An exposed tyrosine, approached by all three binding loops of a nanobody (VHH), marked the site on this target, a PRC-barrel domain-containing protein from Ilumatobacter. All structures and binding effects described here were computed rather than measured.

Target sequence: MSEHLPHSTSYRGHDVVDPTHRLIGTISDVVFDDHGDPQWAVVDLGLLRSSHYLPVASGYMTESGEFVVPFDKKVVKSAPKVERNHVVDATVSRELERHYELT

Starting nanobody: QVKLEESGGGSVQAGGSLRLSCAASGHTSNILPMGWFRQVPGKEREGVARIFIRFGITWYADSVRDRFTISQDNAKNTVYLQMNSLKLEDTAIYYCTLVRILSLSSGEAEEVWGQGTQVTVSS

Modelled complex:
Amino acid sequence: MSEHLPHSTSYRGHDVVDPTHRLIGTISDVVFDDHGDPQWAVVDLGLLRSSHYLPVASGYMTESGEFVVPFDKKVVKSAPKVERNHVVDATVSRELERHYELT
Amino acid sequence: QVKLEESGGGSVQAGGSLRLSCAASGHTSNILPMGWFRQVPGKEREGVARIFIRFGITWYADSVRDRFTISQDNAKNTVYLQMNSLKLEDTAIYYCTLVRILSLSSGEAEEVWGQGTQVTVSS
Repeated sequence: MSEHLPHSTSYRGHDVVDPTHRLIGTISDVVFDDHGDPQWAVVDLGLLRSSHYLPVASGYMTESGEFVVPFDKKVVKSAPKVERNHVVDATVSRELERHYELT
Repeated sequence: QVKLEESGGGSVQAGGSLRLSCAASGHTSNILPMGWFRQVPGKEREGVARIFIRFGITWYADSVRDRFTISQDNAKNTVYLQMNSLKLEDTAIYYCTLVRILSLSSGEAEEVWGQGTQVTVSS
């Protein structure tokens, strides 16, 4: 019946919403940790050339294919921007963890 | 799996208060949001309040904003819904719910529902 299953490849293209289901942006890529698990989502905010990292472990995928996170758009927009490529080194990772209060 | 133990419902006069509790037990790793939906018989379920456990970030339906407060016990997978200034329209069955993340690599999650607790507000 429904074909929009929340498997590893289904993160790309899914809308990210806040807890009120208001749109934040769309997932365009996923950065994996050393164990091969998704760690960071790259989220395009609908602004040209504005993409930001967001922690995958902080959200969940609904049956309708929306990725719900506990952050509003302002919080995501102020997170470190995606530069050059989608590499998250230790410095960027610490900055992201501080921004989203993950530690 | 995960078991939800709900308590706190009952009857109260309009303007009164009630406090609902919900405790998760069993396989409680990777619980992300907990909260409540409610249902008036014959109508669709509607979200009431949610809290993202590890973040303390809360959400409320517009109809209950500033009257209901969701909170958590940091030592346990337990959440509370403080319901103040209750109105006739708040009469419903209140279901504790949670979402548990089954796999980050696949994105699979499980939504668990309690048995429901009747809240009745009378004039």

Numbering ran sequentially along each chain rather than by an antibody scheme. In the starting design, that tyrosine, target Y60, lay against binder L32 and P33 in CDR1, F52 in CDR2, and V99 and I101 in CDR3, and formed a hydrogen bond with binder R50. CDR2 also covered a patch around target P19, P70 and F71, while CDR3 reached target Y11 and A57. A script chose the swaps, making each variant from the best design so far, termed the incumbent.

## Variant 1: L32F

L32F enlarged a CDR1 leucine that rested on target G59 and Y60. Under this variant, interaction with the target was predicted to be disfavoured, and the starting design was kept. No reliable pose emerged, so a poorer fit of the rigid ring was only a possible explanation.

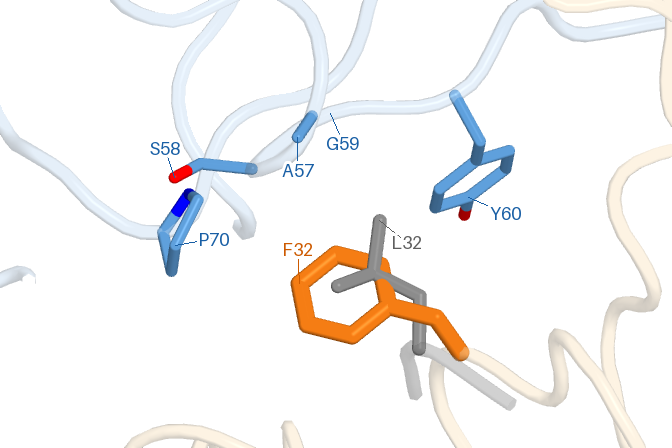
L32F beside target G59 and Y60, with the old side chain in gray, the new one in orange and target residues in blue. In every panel, a dashed line is a polar contact in that particular model; a bond that most other predictions lack is treated as absent in the text.

## Variant 2: E108D

E108D shortened a CDR3 glutamate that had no persistent target contact. Predicted binding was on par with that of the incumbent, which stayed. The aspartate likewise made no lasting contact, consistent with a position outside the interface.

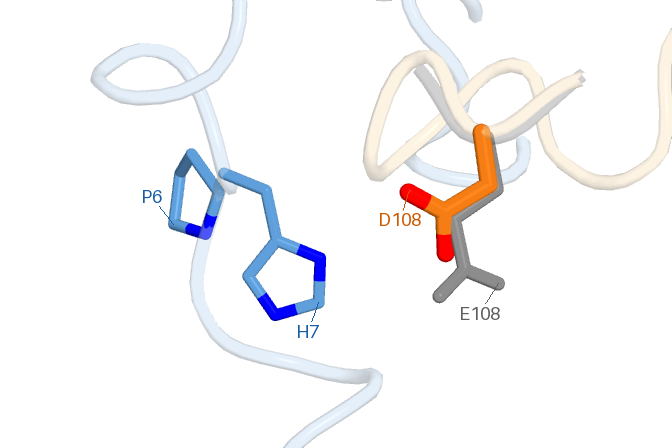
E108D, shown with target P6 and H7.

## Variant 3: L104R/S105D/G107R

L104R/S105D/G107R added charges to CDR3. Binder L104 had touched target A57 and made a backbone hydrogen bond to target Y11; S105 had grazed target H7, D37 and P38, and G107 target P6, Y11 and M61. The computed outcome was positive for binding, and the variant became the incumbent.

R104 formed a salt bridge with target D37, while D105 took over the bond to target Y11 but brought a like charge near that same aspartate. R107 lay against target Y11, V56, A57, Y60 and F67, hydrogen-bonded to the backbone of target A57 and G59, and paired its own backbone with that of target M61. Binder I57 and A109 also gained contact with target F71 and Y60, respectively. The arginines plausibly outweighed the repulsion, although this variant did not separate the swaps.

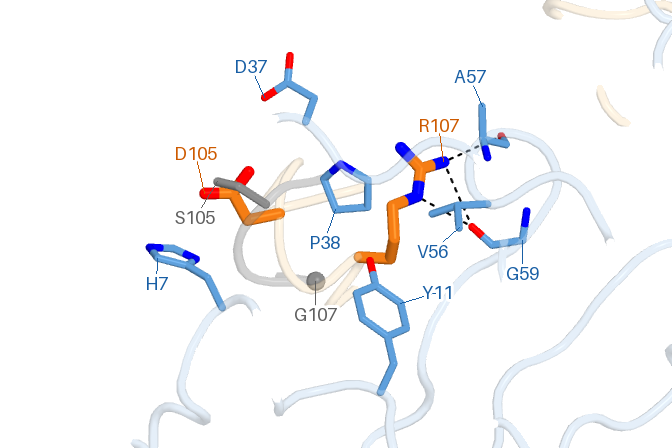
G107R and S105D among target Y11, D37, V56, A57 and G59.

## Variant 4: F52Y

F52Y added a hydroxyl to the CDR2 ring lying on target P70. The prediction was that binding stayed about level, and F52 was retained. The tyrosine met the same proline, suggesting that the hydroxyl added little, while binder P33 lost contact with target Y60.

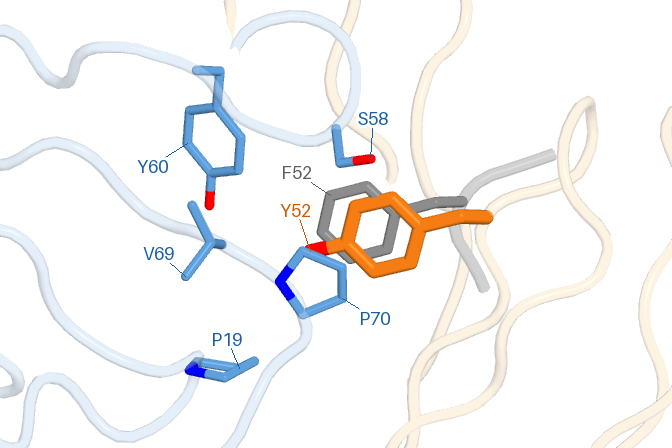
F52Y near target P19, Y60 and P70.

## Variant 5: S106G

S106G removed a CDR3 side chain that only brushed target Y11 and M61. Interaction was predicted to be strongly disfavoured, and the swap was discarded. The variant could not be placed with confidence. Such faint contacts did not explain the loss; glycine may have made the loop too flexible to hold its neighbours in position.

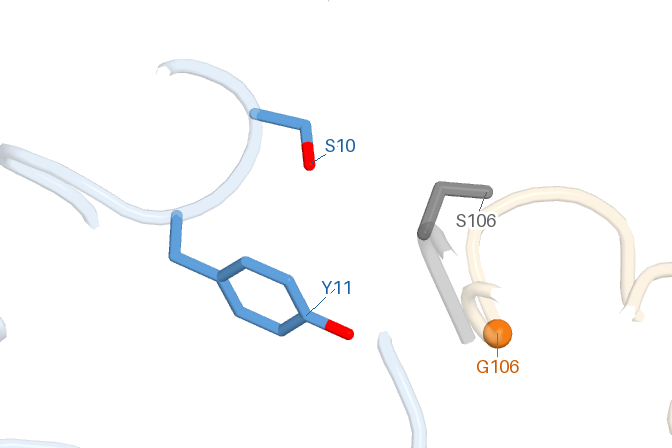
S106G laid onto the incumbent's pose, with target S10 and Y11.

## Variant 6: R104Y/D105W/R107V

R104Y/D105W/R107V replaced the CDR3 residues that bridged to target D37, bonded to target Y11 and occupied the pocket between target Y11 and Y60. Modelled binding was weaker than that of the incumbent, which was kept. No dependable pose was obtained. Loss of the arginines' polar interactions was a plausible cause, as was the added aromatic bulk.

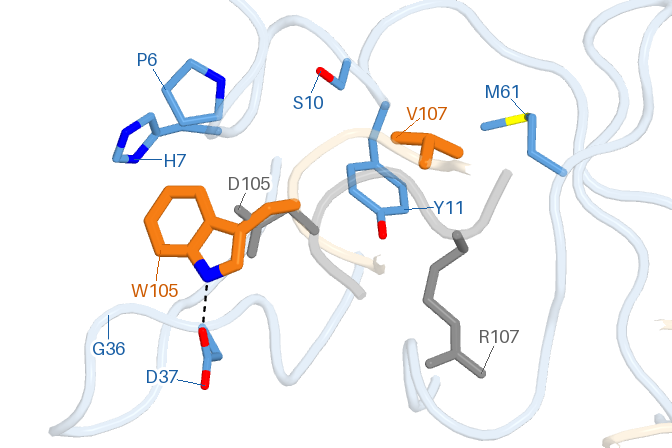
D105W and R107V with target H7, Y11, D37 and M61.

## Variant 7: D105M

D105M replaced the CDR3 aspartate that sat near target D37 and bonded through its backbone to target Y11. Computed against the incumbent, the outcome was positive for binding, and M105 was carried forward. Methionine kept the backbone bond and settled against target P6, D37 and P38. It probably helped by exchanging charge repulsion for nonpolar packing.

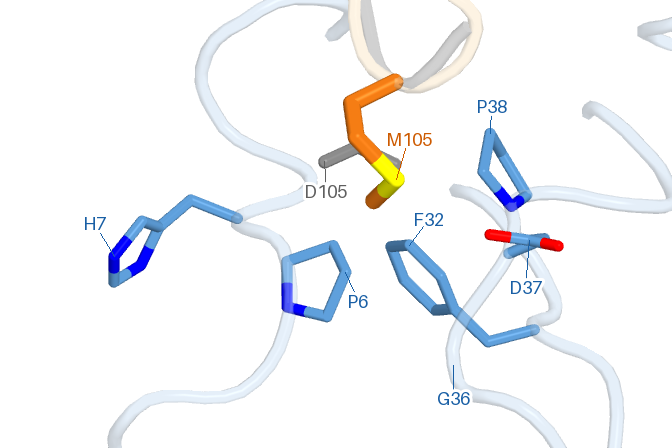
D105M beside target P6, D37 and P38.

## Variant 8: W59Y/V99L/R107W

W59Y/V99L/R107W spanned CDR2 and CDR3. Binder W59 had covered target P19 and T20 and hydrogen-bonded to target D72, V99 had touched target Y60, and R107 had filled its pocket. Predicted binding was sharply down, and the incumbent stood.

Y59 and L99 preserved the local packing, but the bond to target D72 disappeared. W107 touched target Y11, Y60, M61 and F67 without any of the arginine's hydrogen bonds. Contacts also shifted elsewhere, with binder I57 leaving target F71 and binder I101 leaving target Y60. The missing hydrogen bonds may have mattered most, but no single swap could be blamed.

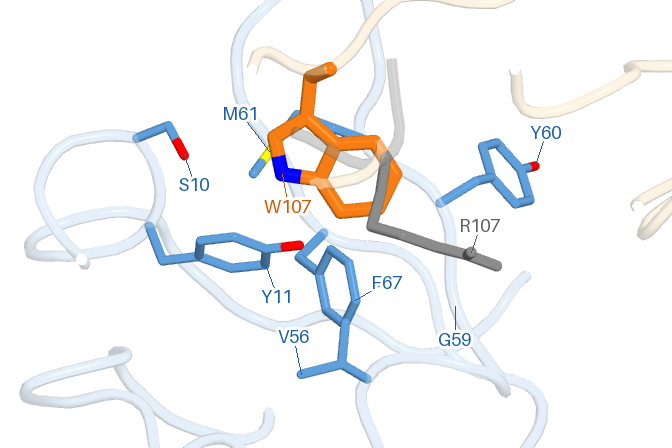
R107W among target Y11, Y60, M61 and F67.

## Variant 9: F55L/S103D/S106T

F55L/S103D/S106T changed a CDR2 ring resting on target A57 and two CDR3 serines, of which S103 had no stable contact and S106 skimmed target Y11 and M61. Under this variant, interaction was predicted to be favoured, and all three swaps were adopted.

L55 lay against target F71, and binder F52 traded target S58 for P19. D103 remained free of steady contact, and T106 stayed peripheral. Repacking of CDR2 was a plausible source of the gain, though an indirect effect through CDR3 was not excluded.

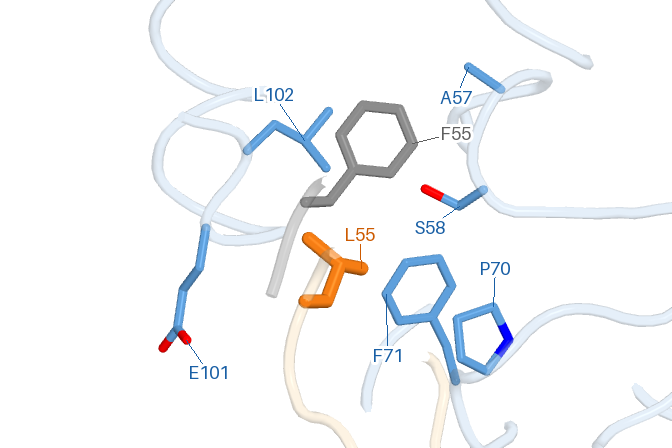
F55L with target A57, S58, P70 and F71.

## Variant 10: T106S

T106S restored serine where threonine had lightly touched target Y11 and M61. Binding was predicted to be on par with that of the incumbent, so T106 remained. S106 made a backbone hydrogen bond to target Y11 without evident benefit. This suggested that the preceding gain had come from F55L, S103D or both.

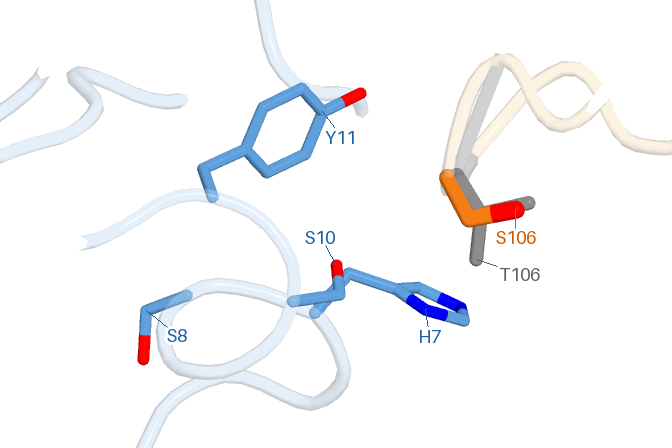
T106S near target S10 and Y11.

## Variant 11: L55Y/I57V/R107D

L55Y/I57V/R107D altered CDR2, where L55 met target F71 and I57 met target P70 and F71, and reversed the charge of the pocket arginine. The computed outcome was strongly negative for binding, and nothing was carried forward. No pose could be trusted. An aspartate side chain cannot donate hydrogen bonds to backbone carbonyls, which offered one explanation, but the CDR2 swaps may have contributed.

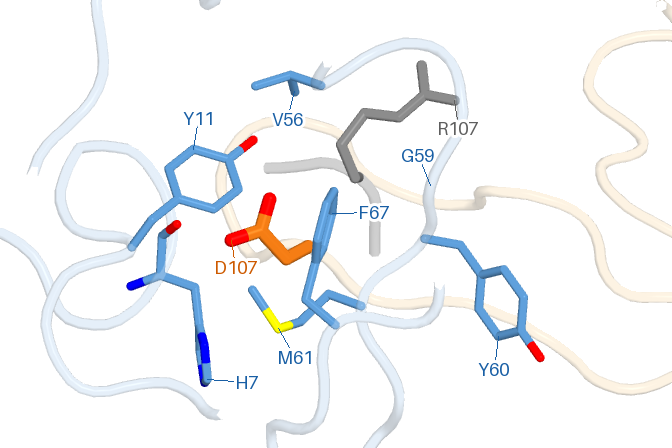
R107D laid onto the incumbent's pose, with target Y11, V56, G59 and Y60.

## Variant 12: L32V/L55R/V99A

L32V/L55R/V99A trimmed binder L32, which lay on target G59 and Y60, and binder V99, also on that tyrosine, and put a charge in place of the leucine on target F71. The prediction put binding down, leaving the incumbent in place.

V32 scarcely reached target Y60, although A99 still touched it, and R55 moved to target L102. Binder R107 lost its contact with target Y60, while binder T106 gained a backbone bond to target Y11. Looser enclosure of target Y60 and the departure from target F71 were both possible causes.

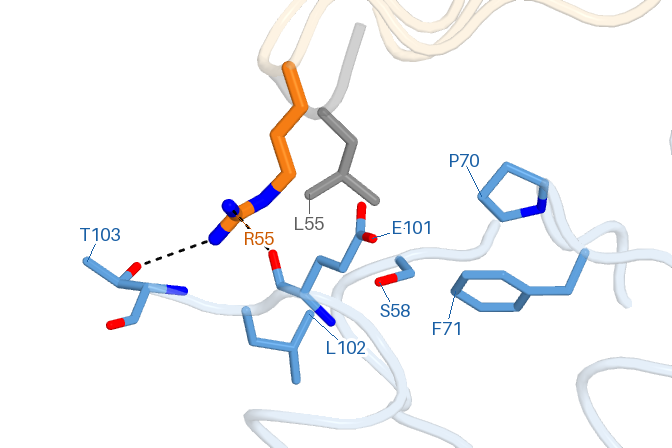
L55R near target F71, E101 and L102.

## Variant 13: R107F

R107F changed only the CDR3 arginine that lay between target Y11 and Y60 and bonded to the backbone of target A57, G59 and M61. Interaction was predicted to be disfavoured, and R107 was kept. The ring touched target P38, V56 and A57, and backbone pairing with target M61 survived, but the other hydrogen bonds were lost. Aromatic packing apparently could not replace the guanidinium group.

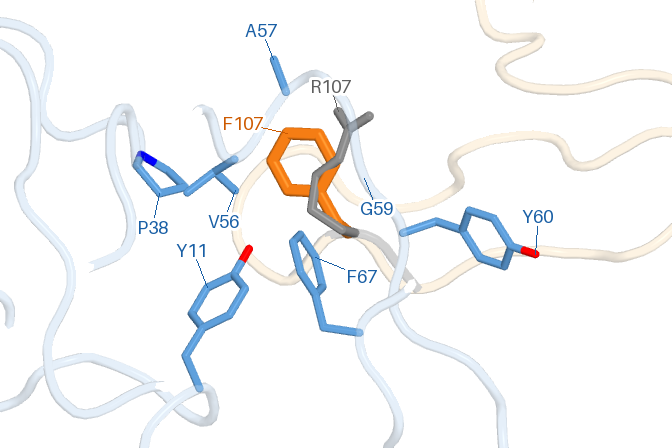
R107F among target Y11, P38, V56 and A57.

## Variant 14: R107L

R107L put a branched aliphatic side chain in place of the same arginine, which had also leaned on target V56 and F67. Modelled binding was far weaker than that of the incumbent, and the swap was rejected. Leucine retained contact with target Y11, V56 and F67 and backbone pairing with target M61, but no longer engaged target A57, G59 or Y60. It probably lacked both the reach and the hydrogen-bond donors that suited this pocket.

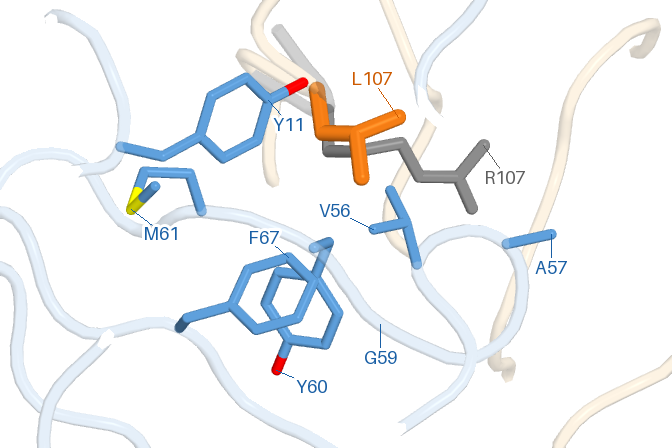
R107L among target Y11, V56, M61 and F67.

## Variant 15: L32F/R104I/T106L

L32F/R104I/T106L replaced the leucine on target G59 and Y60, the arginine paired with target D37, and the threonine bordering target Y11 and M61. Computed against the incumbent, the outcome was strongly negative for binding, and the variant was dropped.

F32 extended its contacts to target S58 and L106 made a backbone bond to target Y11, but I104 found no stable partner. The lost salt bridge may have compounded the penalty predicted for L32F alone.

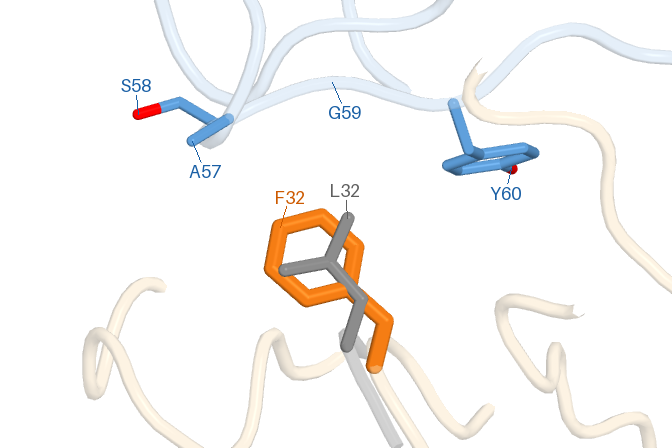
L32F beside target S58, G59 and Y60.

## Variant 16: R107V

R107V substituted a short, β-branched residue for the arginine bonded to the backbone of target A57, G59 and M61. Predicted binding was down, and the incumbent stayed.

The pose shifted, leaving V107 against target S10, Y11 and M61. Binder R104 gave up target D37 for hydrogen bonds to target Y11 and V56, while binder M105 lost its backbone bond and binder A109 left target Y60. Valine seemed too short to anchor the loop. The rearrangement may have partly compensated, but the contacts did not establish why valine cost less than leucine.

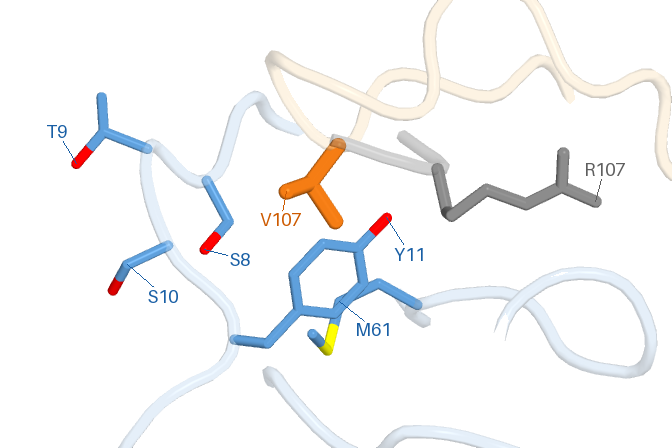
R107V with target S10, Y11 and M61, the old binder laid onto the new pose.

## Variant 17: M105Y/R107S/A109I

M105Y/R107S/A109I changed the CDR3 methionine that engaged target Y11, D37 and P38, the pocket arginine, and the alanine on target Y60. Under these swaps, interaction was predicted to be disfavoured, and none was retained.

Y105 hydrogen-bonded to the backbone of target L5 and H7, S107 touched only target Y11, and I109 stayed on target Y60. Binder R104 exchanged its salt bridge for a backbone bond to target Y11. The new contacts, including some in CDR2, apparently did not offset those lost by the arginines.

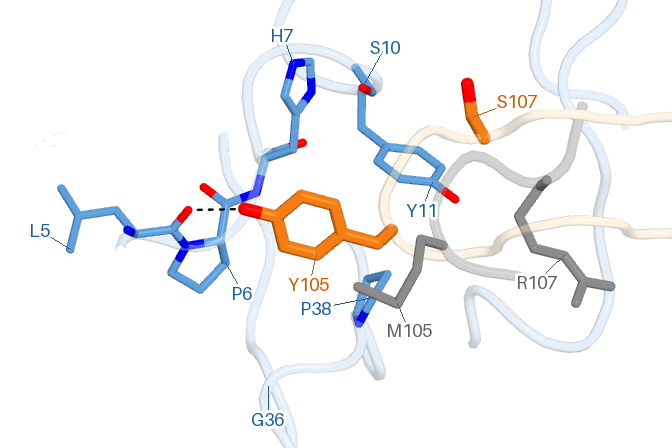
M105Y and R107S with target L5, P6, H7 and Y11.

## Variant 18: P33V

P33V replaced the CDR1 proline lying against target Y60. Predicted binding was up, and the variant became the incumbent. Valine touched the same tyrosine, so the contacts alone did not explain the gain; a closer fit or a less constrained backbone was possible.

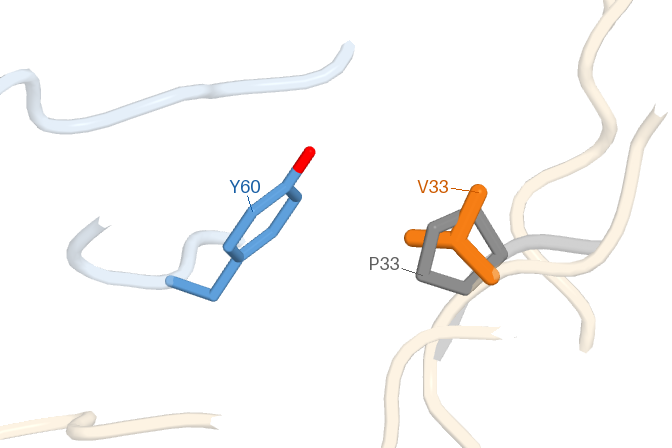
P33V against target Y60.

## The final design and the target's preferences

The best design carried P33V/F55L/S103D/L104R/S105M/S106T/G107R. It was predicted to bind far better than the starting nanobody, and its interface was modelled with confidence.

Final nanobody: QVKLEESGGGSVQAGGSLRLSCAASGHTSNILVMGWFRQVPGKEREGVARIFIRLGITWYADSVRDRFTISQDNAKNTVYLQMNSLKLEDTAIYYCTLVRILDRMTREAEEVWGQGTQVTVSS

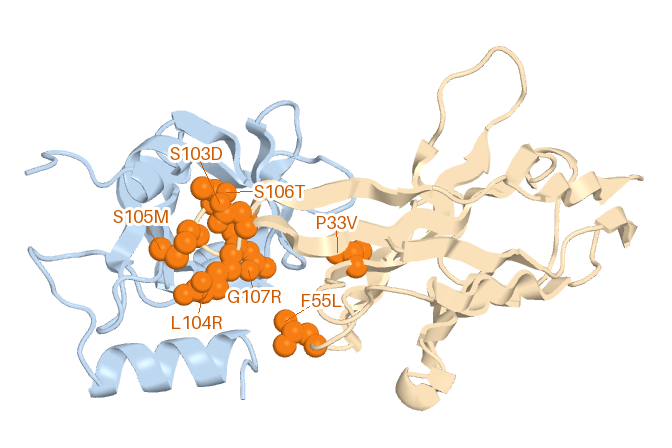
The final complex, with the target in pale blue, the binder in pale orange and side chains that differ from the start as orange spheres.

The predictions most consistently favoured arginine at binder position 107, where a long side chain could pack among target Y11, V56, Y60 and F67 while donating hydrogen bonds to the target backbone. Phenylalanine, leucine and valine each fell short as single swaps. Near target D37, they favoured methionine over aspartate at binder position 105 and appeared to favour a positive charge at 104, although that position was never changed alone. Binder position 106 accepted serine or threonine.

Around target Y60, the preferred binder surface was aliphatic, built from L32, V33, V99, I101 and A109, with R50 supplying a hydrogen bond. Binder F52, L55, I57 and W59 gave hydrophobic cover to the patch around target P19, P70 and F71, with tyrosine tolerated in place of F52; the others were varied only in combinations. On these predictions, the binder changes to avoid were phenylalanine at 32, an acid at 105, glycine at 106 and replacement of the arginine at 107.